Engineer: The target is a DUF3144 domain-containing protein from Thalassomonas, with this sequence: MSESTPTPNEKAAAKSTPSETPDKEKASEVAEKDTAKQLKADMLQLCDDFAQFNEECAFVCDAFASIVREPETLDDPTIAGFSHYSIWLKEQVESFKERIYEAQRSLNR

The starting minibinder is: SEEELEEEIREKERRDFFISLARALLRVHLLREGRISEEEFERIVEELERAESPEEVLRLARRYLRRFGSPRTARILRRV

Predicted complex (target, then binder):
Amino acid sequence: MSESTPTPNEKAAAKSTPSETPDKEKASEVAEKDTAKQLKADMLQLCDDFAQFNEECAFVCDAFASIVREPETLDDPTIAGFSHYSIWLKEQVESFKERIYEAQRSLNR
Amino acid sequence: SEEELEEEIREKERRDFFISLARALLRVHLLREGRISEEEFERIVEELERAESPEEVLRLARRYLRRFGSPRTARILRRV
Repeated sequence: MSESTPTPNEKAAAKSTPSETPDKEKASEVAEKDTAKQLKADMLQLCDDFAQFNEECAFVCDAFASIVREPETLDDPTIAGFSHYSIWLKEQVESFKERIYEAQRSLNR
Repeated sequence: SEEELEEEIREKERRDFFISLARALLRVHLLREGRISEEEFERIVEELERAESPEEVLRLARRYLRRFGSPRTARILRRV
């Protein structure tokens, strides 16, 4: 039984080019690790940016509530600021939506 | 460039807006509640006007609200 036919595995092993295959495999693994590391960093940045955005929104809402109760605190810079802030807020919400969808797409790759 | 000038103008306007909001918040919650004097309020506003960014204005305003604000103010202004 020790004379039994050689396995196909010996021929397949003899055909491989180990130096190229290991080098390609290592480069691919490094690229995948770099991509996963970048995704983790991007997610952390997104969470931090959203937390800061949430703080800014809360601040503006609190000030608005105070101004509505004390309208004498409303002045020209505040009026002009609300006009511009509404545009800025919409832009930030849209930007966060896009970043969240991109993160979702990156997870499903 | 024109785009850089427009962004600088928007950022300055955003800073000025946050200063005006901070002034309203501090007036209502600190000055009118008797937590600080008019002289203290004026000094705080001058510090806010020297802030270089909207983020600095927000940090300063929250610091003063935490330091001098009543427990009721803290409950009202609690972030989620």

Analyst: Every structure and outcome here is a model's prediction rather than a measurement.

Engineer: If the binder carries S20W+L21A+V28L, does its predicted binding get stronger?

Analyst: No, it is predicted to weaken. In the starting binder, S20 hydrogen-bonds to target T78, L21 rests against target F59, V60, A63 and F82, and V28 meets target S66 and E70. The variant has no reliable placement, perhaps because alanine leaves a hollow or tryptophan crowds the interface. The starting design remains the current lead.

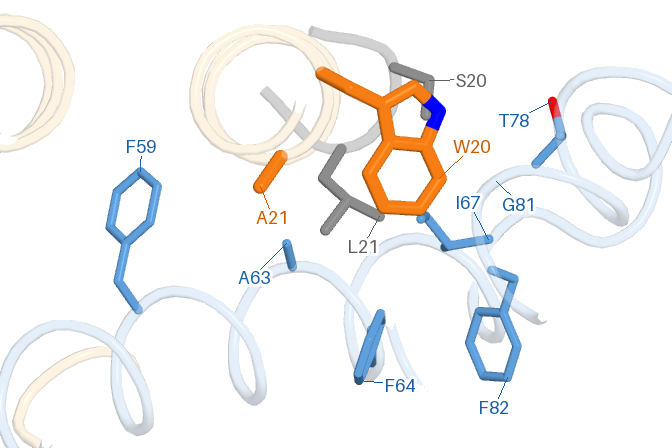
S20W and L21A near target F59, A63, T78 and F82, with old side chains in gray, new ones in orange and target residues in blue. Throughout, dashed lines are the polar contacts of just the one model drawn; some don't hold up in repeat predictions, and the text doesn't count them.

Engineer: True or false: A22R+R32E would outperform the current lead.

Analyst: False, it is predicted to underperform badly, with no dependable docking. Binder R32 forms a salt bridge with target E70, so reversing its charge plausibly brings repulsion. Binder A22 only grazes target F59, and a long arginine may not fit there.

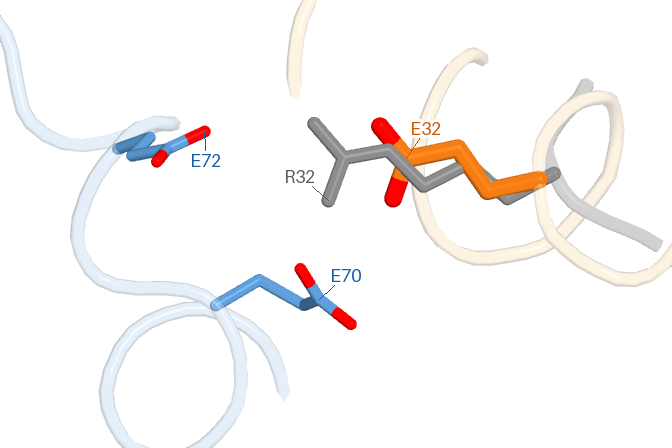
R32E laid onto the earlier design's pose, with target E70 and E72.

Engineer: Is the interaction likely to be reinforced by F18E+L25I?

Analyst: No, it is likely to be severely undermined, and the model finds no convincing complex. Binder F18 lies against target E56, F59, V60 and Y85, while L25 covers target F59, D62 and A63. Glutamate at 18 would put a charge among greasy side chains and beside an acid, although isoleucine may share the blame.

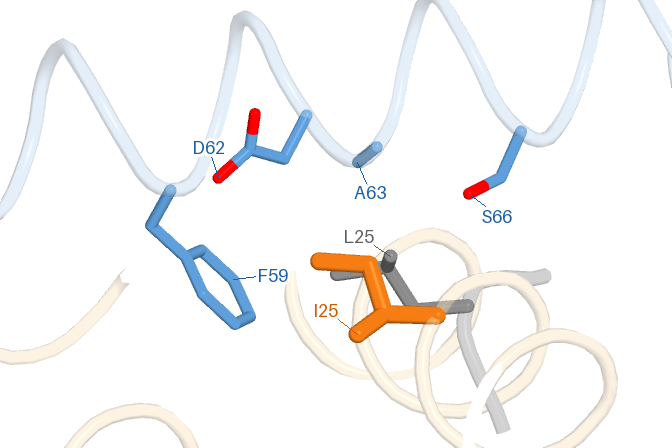
L25I with target F59, D62, A63 and S66.

Engineer: What is the net effect on binding of L25V+V28H+A61H?

Analyst: A predicted net gain, making this the current lead. The shorter V25 keeps target D62 and A63 but gives up F59, which binder A22 now contacts. Binder H28 keeps target S66 and trades E70 for packing and a hydrogen bond with R69. Binder H61 sits against target F59, as alanine did. The new hydrogen bond may help, but no swap is tested alone.

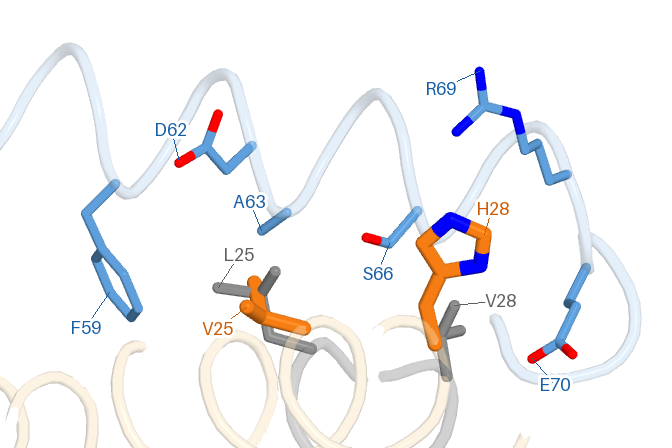
L25V and V28H with target D62, A63, S66 and R69.

Engineer: Does A24K+E55Q compromise recognition of the target?

Analyst: No, predicted recognition improves, and both swaps join the current lead. Binder A24 contacts only target I67. Lysine keeps that and reaches further, making a salt bridge with target D75 and hydrogen bonds to T78 and the T73 backbone. Glutamine at binder position 55 removes a negative charge near target E56. Both changes seem suited to this acidic surface. Binder H28 also shifts its hydrogen bond to target E70.

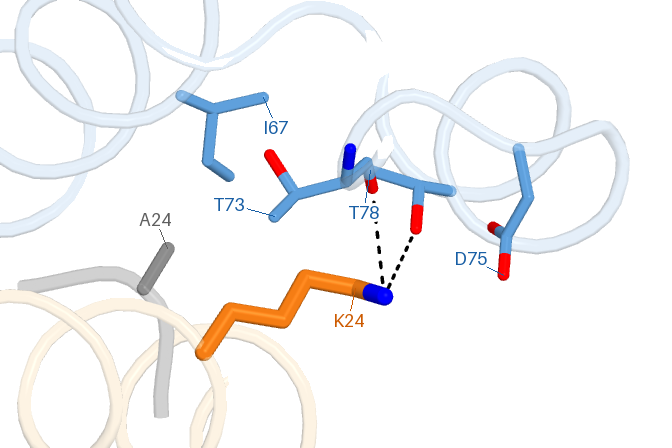
A24K with target I67, T73, D75 and T78.

Engineer: How does L21S+R32N compare with the current lead?

Analyst: It probably underperforms, so the lead stays. Binder L21 contacts target F59, A63 and F82, whereas the small, polar serine reaches only F59. Binder N32 reduces the salt bridge with target E70 to a hydrogen bond. Either loss could explain the drop.

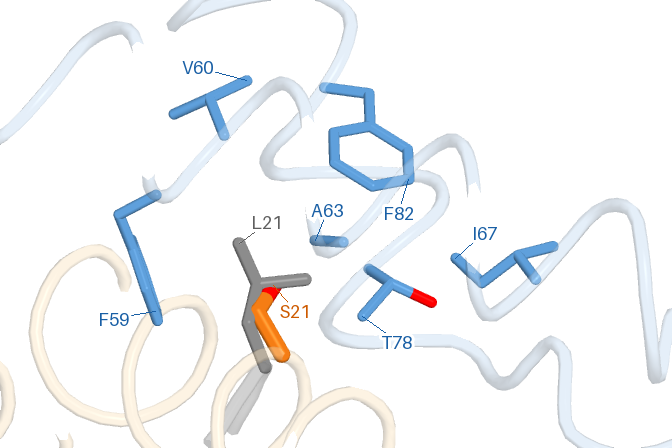
L21S with target F59, A63 and F82.

Engineer: With L21Y+L58M, would the binder be expected to hold on more tightly?

Analyst: No, its predicted grip weakens sharply, and no trustworthy arrangement emerges. Tyrosine may be too bulky for the space binder L21 fills between target F59, A63 and F82. Methionine also replaces binder L58, which lies along target E55, E56 and F59, so the cause is uncertain.

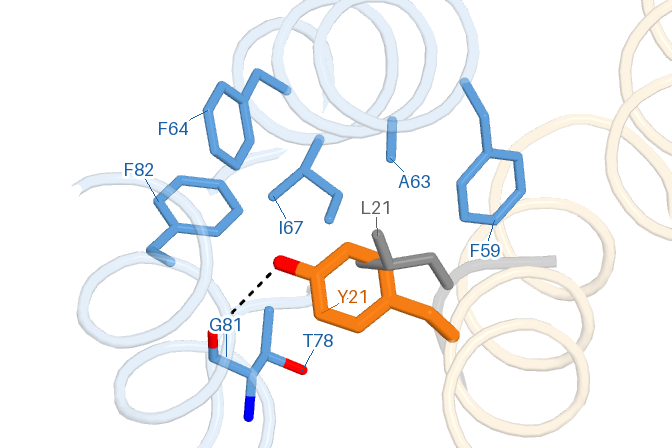
L21Y with target F59, A63, I67 and F82.

Engineer: True or false: F18Y+H29F would beat the current lead.

Analyst: False, it is predicted to fall far behind. Binder Y18 retains target E56, F59 and Y85 but loses V60, suggesting that the added hydroxyl fits poorly. Binder F29 cannot make histidine's hydrogen bond to target S66 and merely brushes D62 and S66. Chemically similar replacements can evidently be costly together.

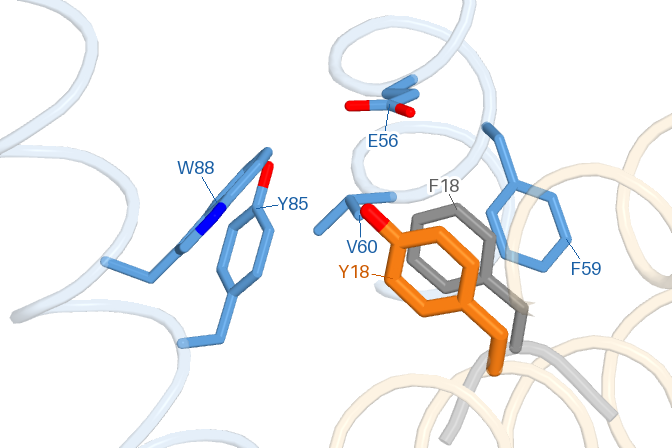
F18Y with target E56, F59, V60 and Y85.

Engineer: Is L58E+R72P likely to strengthen the interaction?

Analyst: No, the prediction is a large setback. Of leucine's target contacts, E55, E56 and F59, binder E58 keeps its packing only with F59, and it brings a like charge close to target E55. Binder position 72 has no lasting target contact before or after, but proline could disrupt its helix.

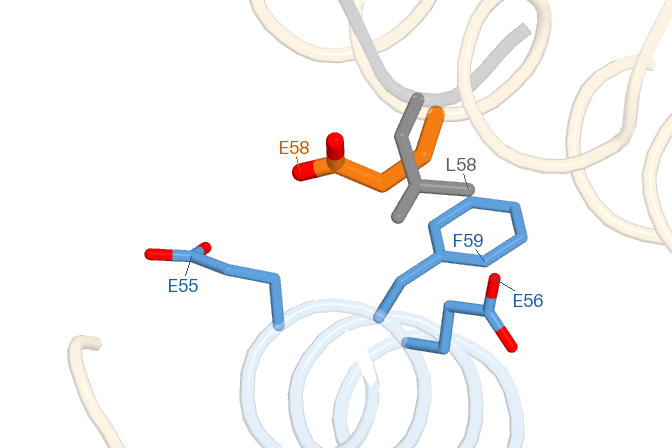
L58E with target E55, E56 and F59.

Engineer: What does K24V+V25L do to binding overall?

Analyst: There is essentially no predicted net effect, so the current lead is kept. Binder V24 holds on to target I67 but loses all of lysine's polar bonds. Binder L25 spreads across target F59, D62 and A63, where valine in the lead contacts just A63. The added packing may offset the lost bonds.

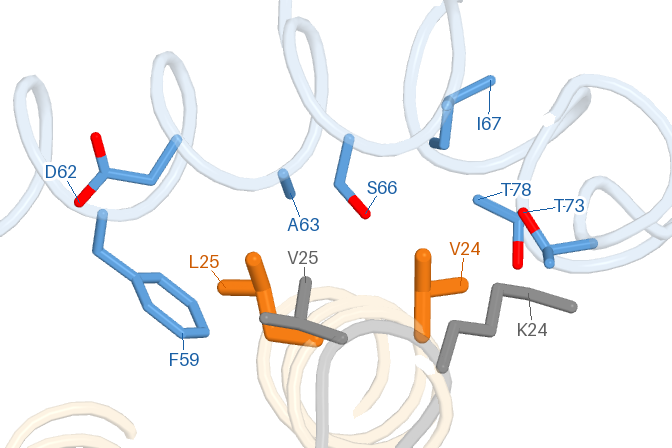
K24V and V25L with target F59, D62, A63, I67 and T78.

Engineer: Does recognition suffer with F18L+L21P?

Analyst: Yes, it is predicted to suffer greatly, and the binder cannot be placed with confidence. Leucine at binder position 18 lacks the broad ring that spans target F59, V60 and Y85. Proline at 21 removes the leucine facing target F82 and probably distorts the first helix.

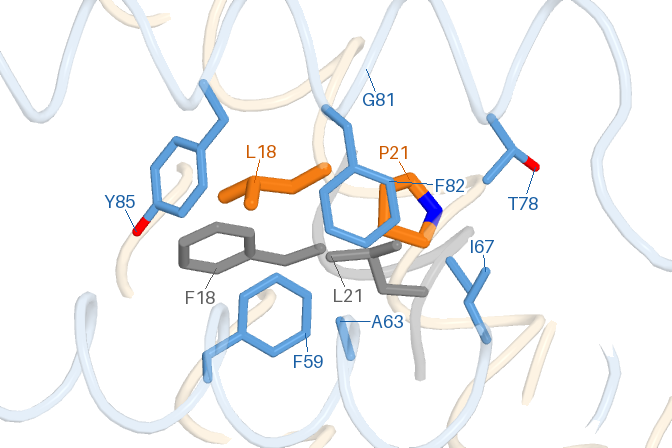
F18L and L21P with target F59, A63, F82 and Y85.

Engineer: How does F18Q+L21I measure up against the current lead?

Analyst: It probably does far worse, again without a credible binding position. Glutamine at binder position 18 offers a polar amide to a largely hydrophobic patch. Isoleucine at 21 stays hydrophobic, but branches closer to the backbone and may fit target F59, A63 and F82 differently.

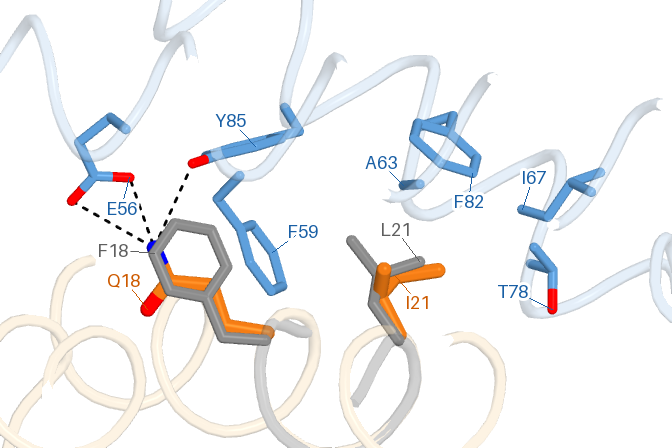
F18Q and L21I with target F59, A63, F82 and Y85.

Engineer: If the binder carries H28I+L77M, is stronger binding expected?

Analyst: Yes, much stronger binding is predicted, and this becomes the current lead. Binder I28 gives up histidine's hydrogen bond to target E70 but nestles against both E70 and T73. Binder M77 reaches target D62, which L77 does not steadily contact in the previous lead. Elsewhere, binder R62 gains a salt bridge with target E55. Better shape fit may outweigh the lost bond, though neither swap can be credited alone.

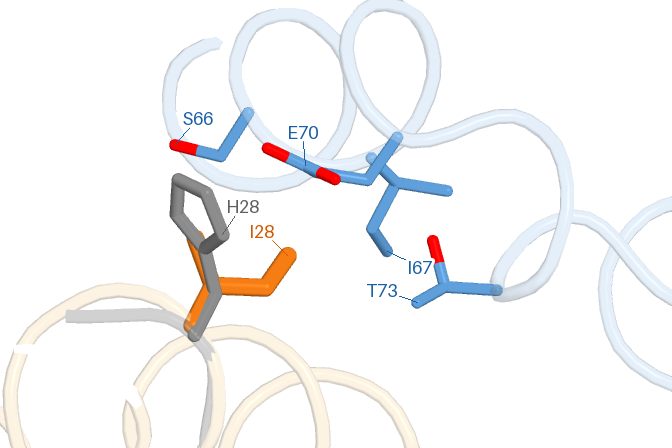
H28I with target S66, I67, E70 and T73.

Engineer: True or false: F17I+R62F would improve on the current lead.

Analyst: False, it is predicted to do much worse. Binder F17 lies across target G81, F82 and Y85, while isoleucine contacts G81 and H84, losing both aromatic partners. Binder F62 exchanges the salt bridge with target E55 for contact with F59. The bridge from binder R10 to target E91 disappears too, so the extra hydrophobic contact apparently cannot compensate.

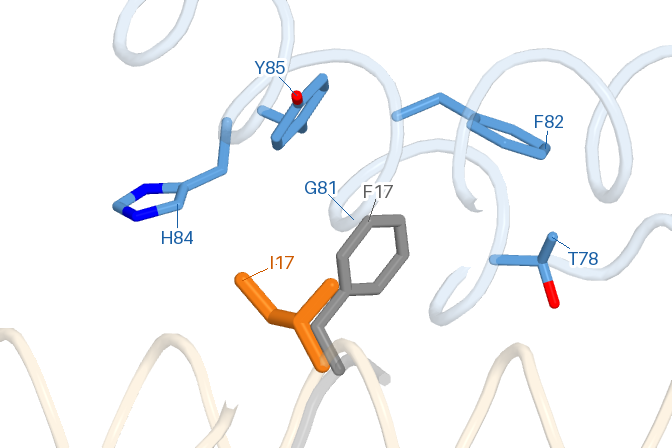
F17I with target G81, F82, H84 and Y85.

Engineer: Would F17L+F18V+K24Q be likely to reinforce the interaction?

Analyst: No, it is likely to undermine it heavily, leaving no reliable model of the complex. The binder loses both rings that flank target Y85, and neutral Q24 cannot form a salt bridge with target D75. The rings seem the likelier cause, since an earlier design without the lysine holds level.

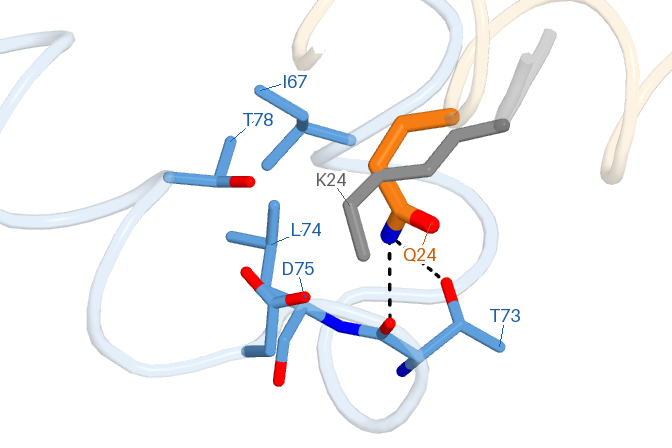
K24Q with target I67, T73, D75 and T78.

Engineer: Where does F17N+I28T+L58E leave binding on balance?

Analyst: At a large predicted loss, with no dependable placement. Three hydrophobic binder residues turn polar: F17 against target G81, F82 and Y85, I28 against target E70 and T73, and L58 beside target E55 and E56. Lost packing and charge repulsion could both contribute.

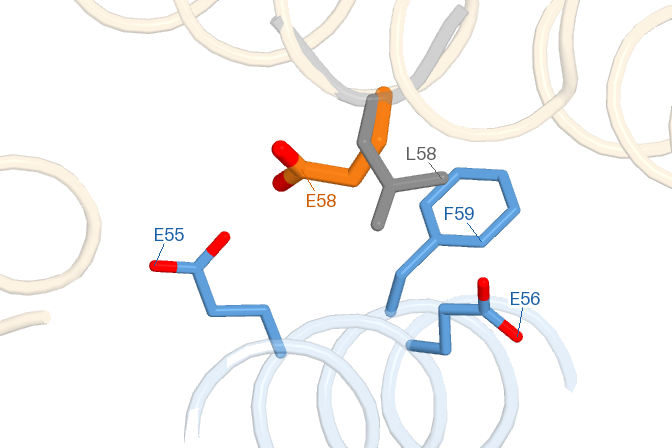
L58E laid onto the earlier design's pose, with target E55, E56 and F59.

Engineer: Does R14H+F17E impair recognition?

Analyst: Yes, severely, according to the prediction. Binder H14 keeps contact with target Y85 and W88 but loses arginine's salt bridge to E56. Binder E17 retains only target Y85, and binder L21 slips off target A63 and F82. Both new residues hydrogen-bond to Y85, which seems a poor substitute for the lost packing and charge pairing.

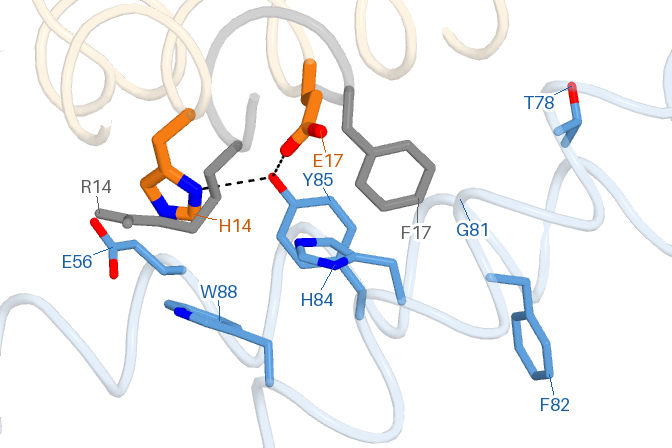
R14H and F17E with target E56, F82, Y85 and W88.

Engineer: How does H61V+I76L fare beside the current lead?

Analyst: It probably matches it, so neither swap is kept. Binder V61 contacts target F59 just as histidine does, suggesting a tolerant position. Binder L76 settles against target D62, which isoleucine only skims, but binder A22 loses target F59 and binder L58 loses target E56. These changes may cancel.

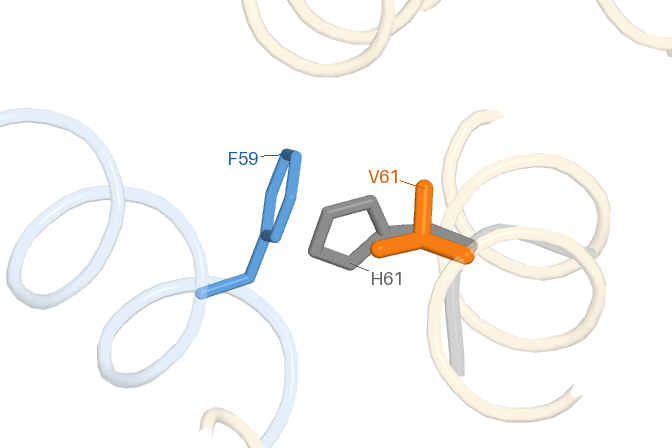
H61V with target F59.

Engineer: Which design comes out best, and what does this target want?

Analyst: The best carries A24K+L25V+V28I+E55Q+A61H+L77M. It is predicted to bind far better than the start, with a confidently modelled interface: SEEELEEEIREKERRDFFISLARKVLRIHLLREGRISEEEFERIVEELERAESPQEVLRLHRRYLRRFGSPRTARIMRRV

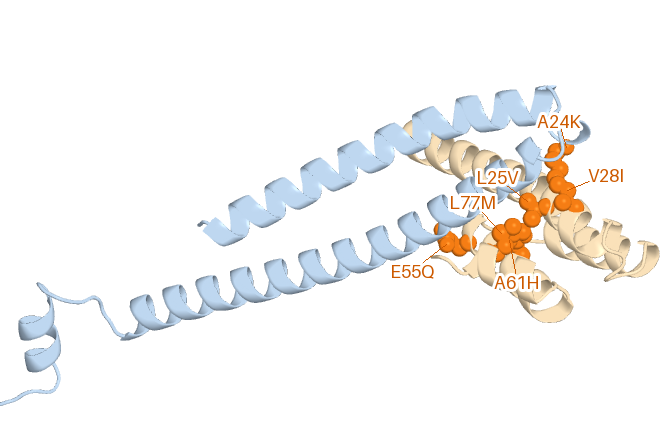
The final complex, with the target in pale blue, the binder in pale orange and side chains that differ from the start as orange spheres.

Analyst: The predictions favor a hydrophobic center on the binder's first helix: phenylalanines at 17 and 18 and leucine at 21, covering target F59, V60, A63, F82 and Y85. Every design that alters one of them loses ground, though always alongside other swaps. Around that center, they favor binder L58 against target F59, I28 against target T73, M77 against target D62, and H29 hydrogen-bonding to target S66. Binder positions 25 and 61 appear more forgiving.

At the acidic rim, the predictions favor positive side chains: binder R10, R14, K24, R32 and R62 pair with target E91, E56, D75, E70 and E55, respectively, although the lysine seems replaceable when packing improves nearby. They favor a neutral residue at binder position 55, and argue against acids at 32 or 58, prolines within helices, and changes to the size, shape or polarity of the three central side chains.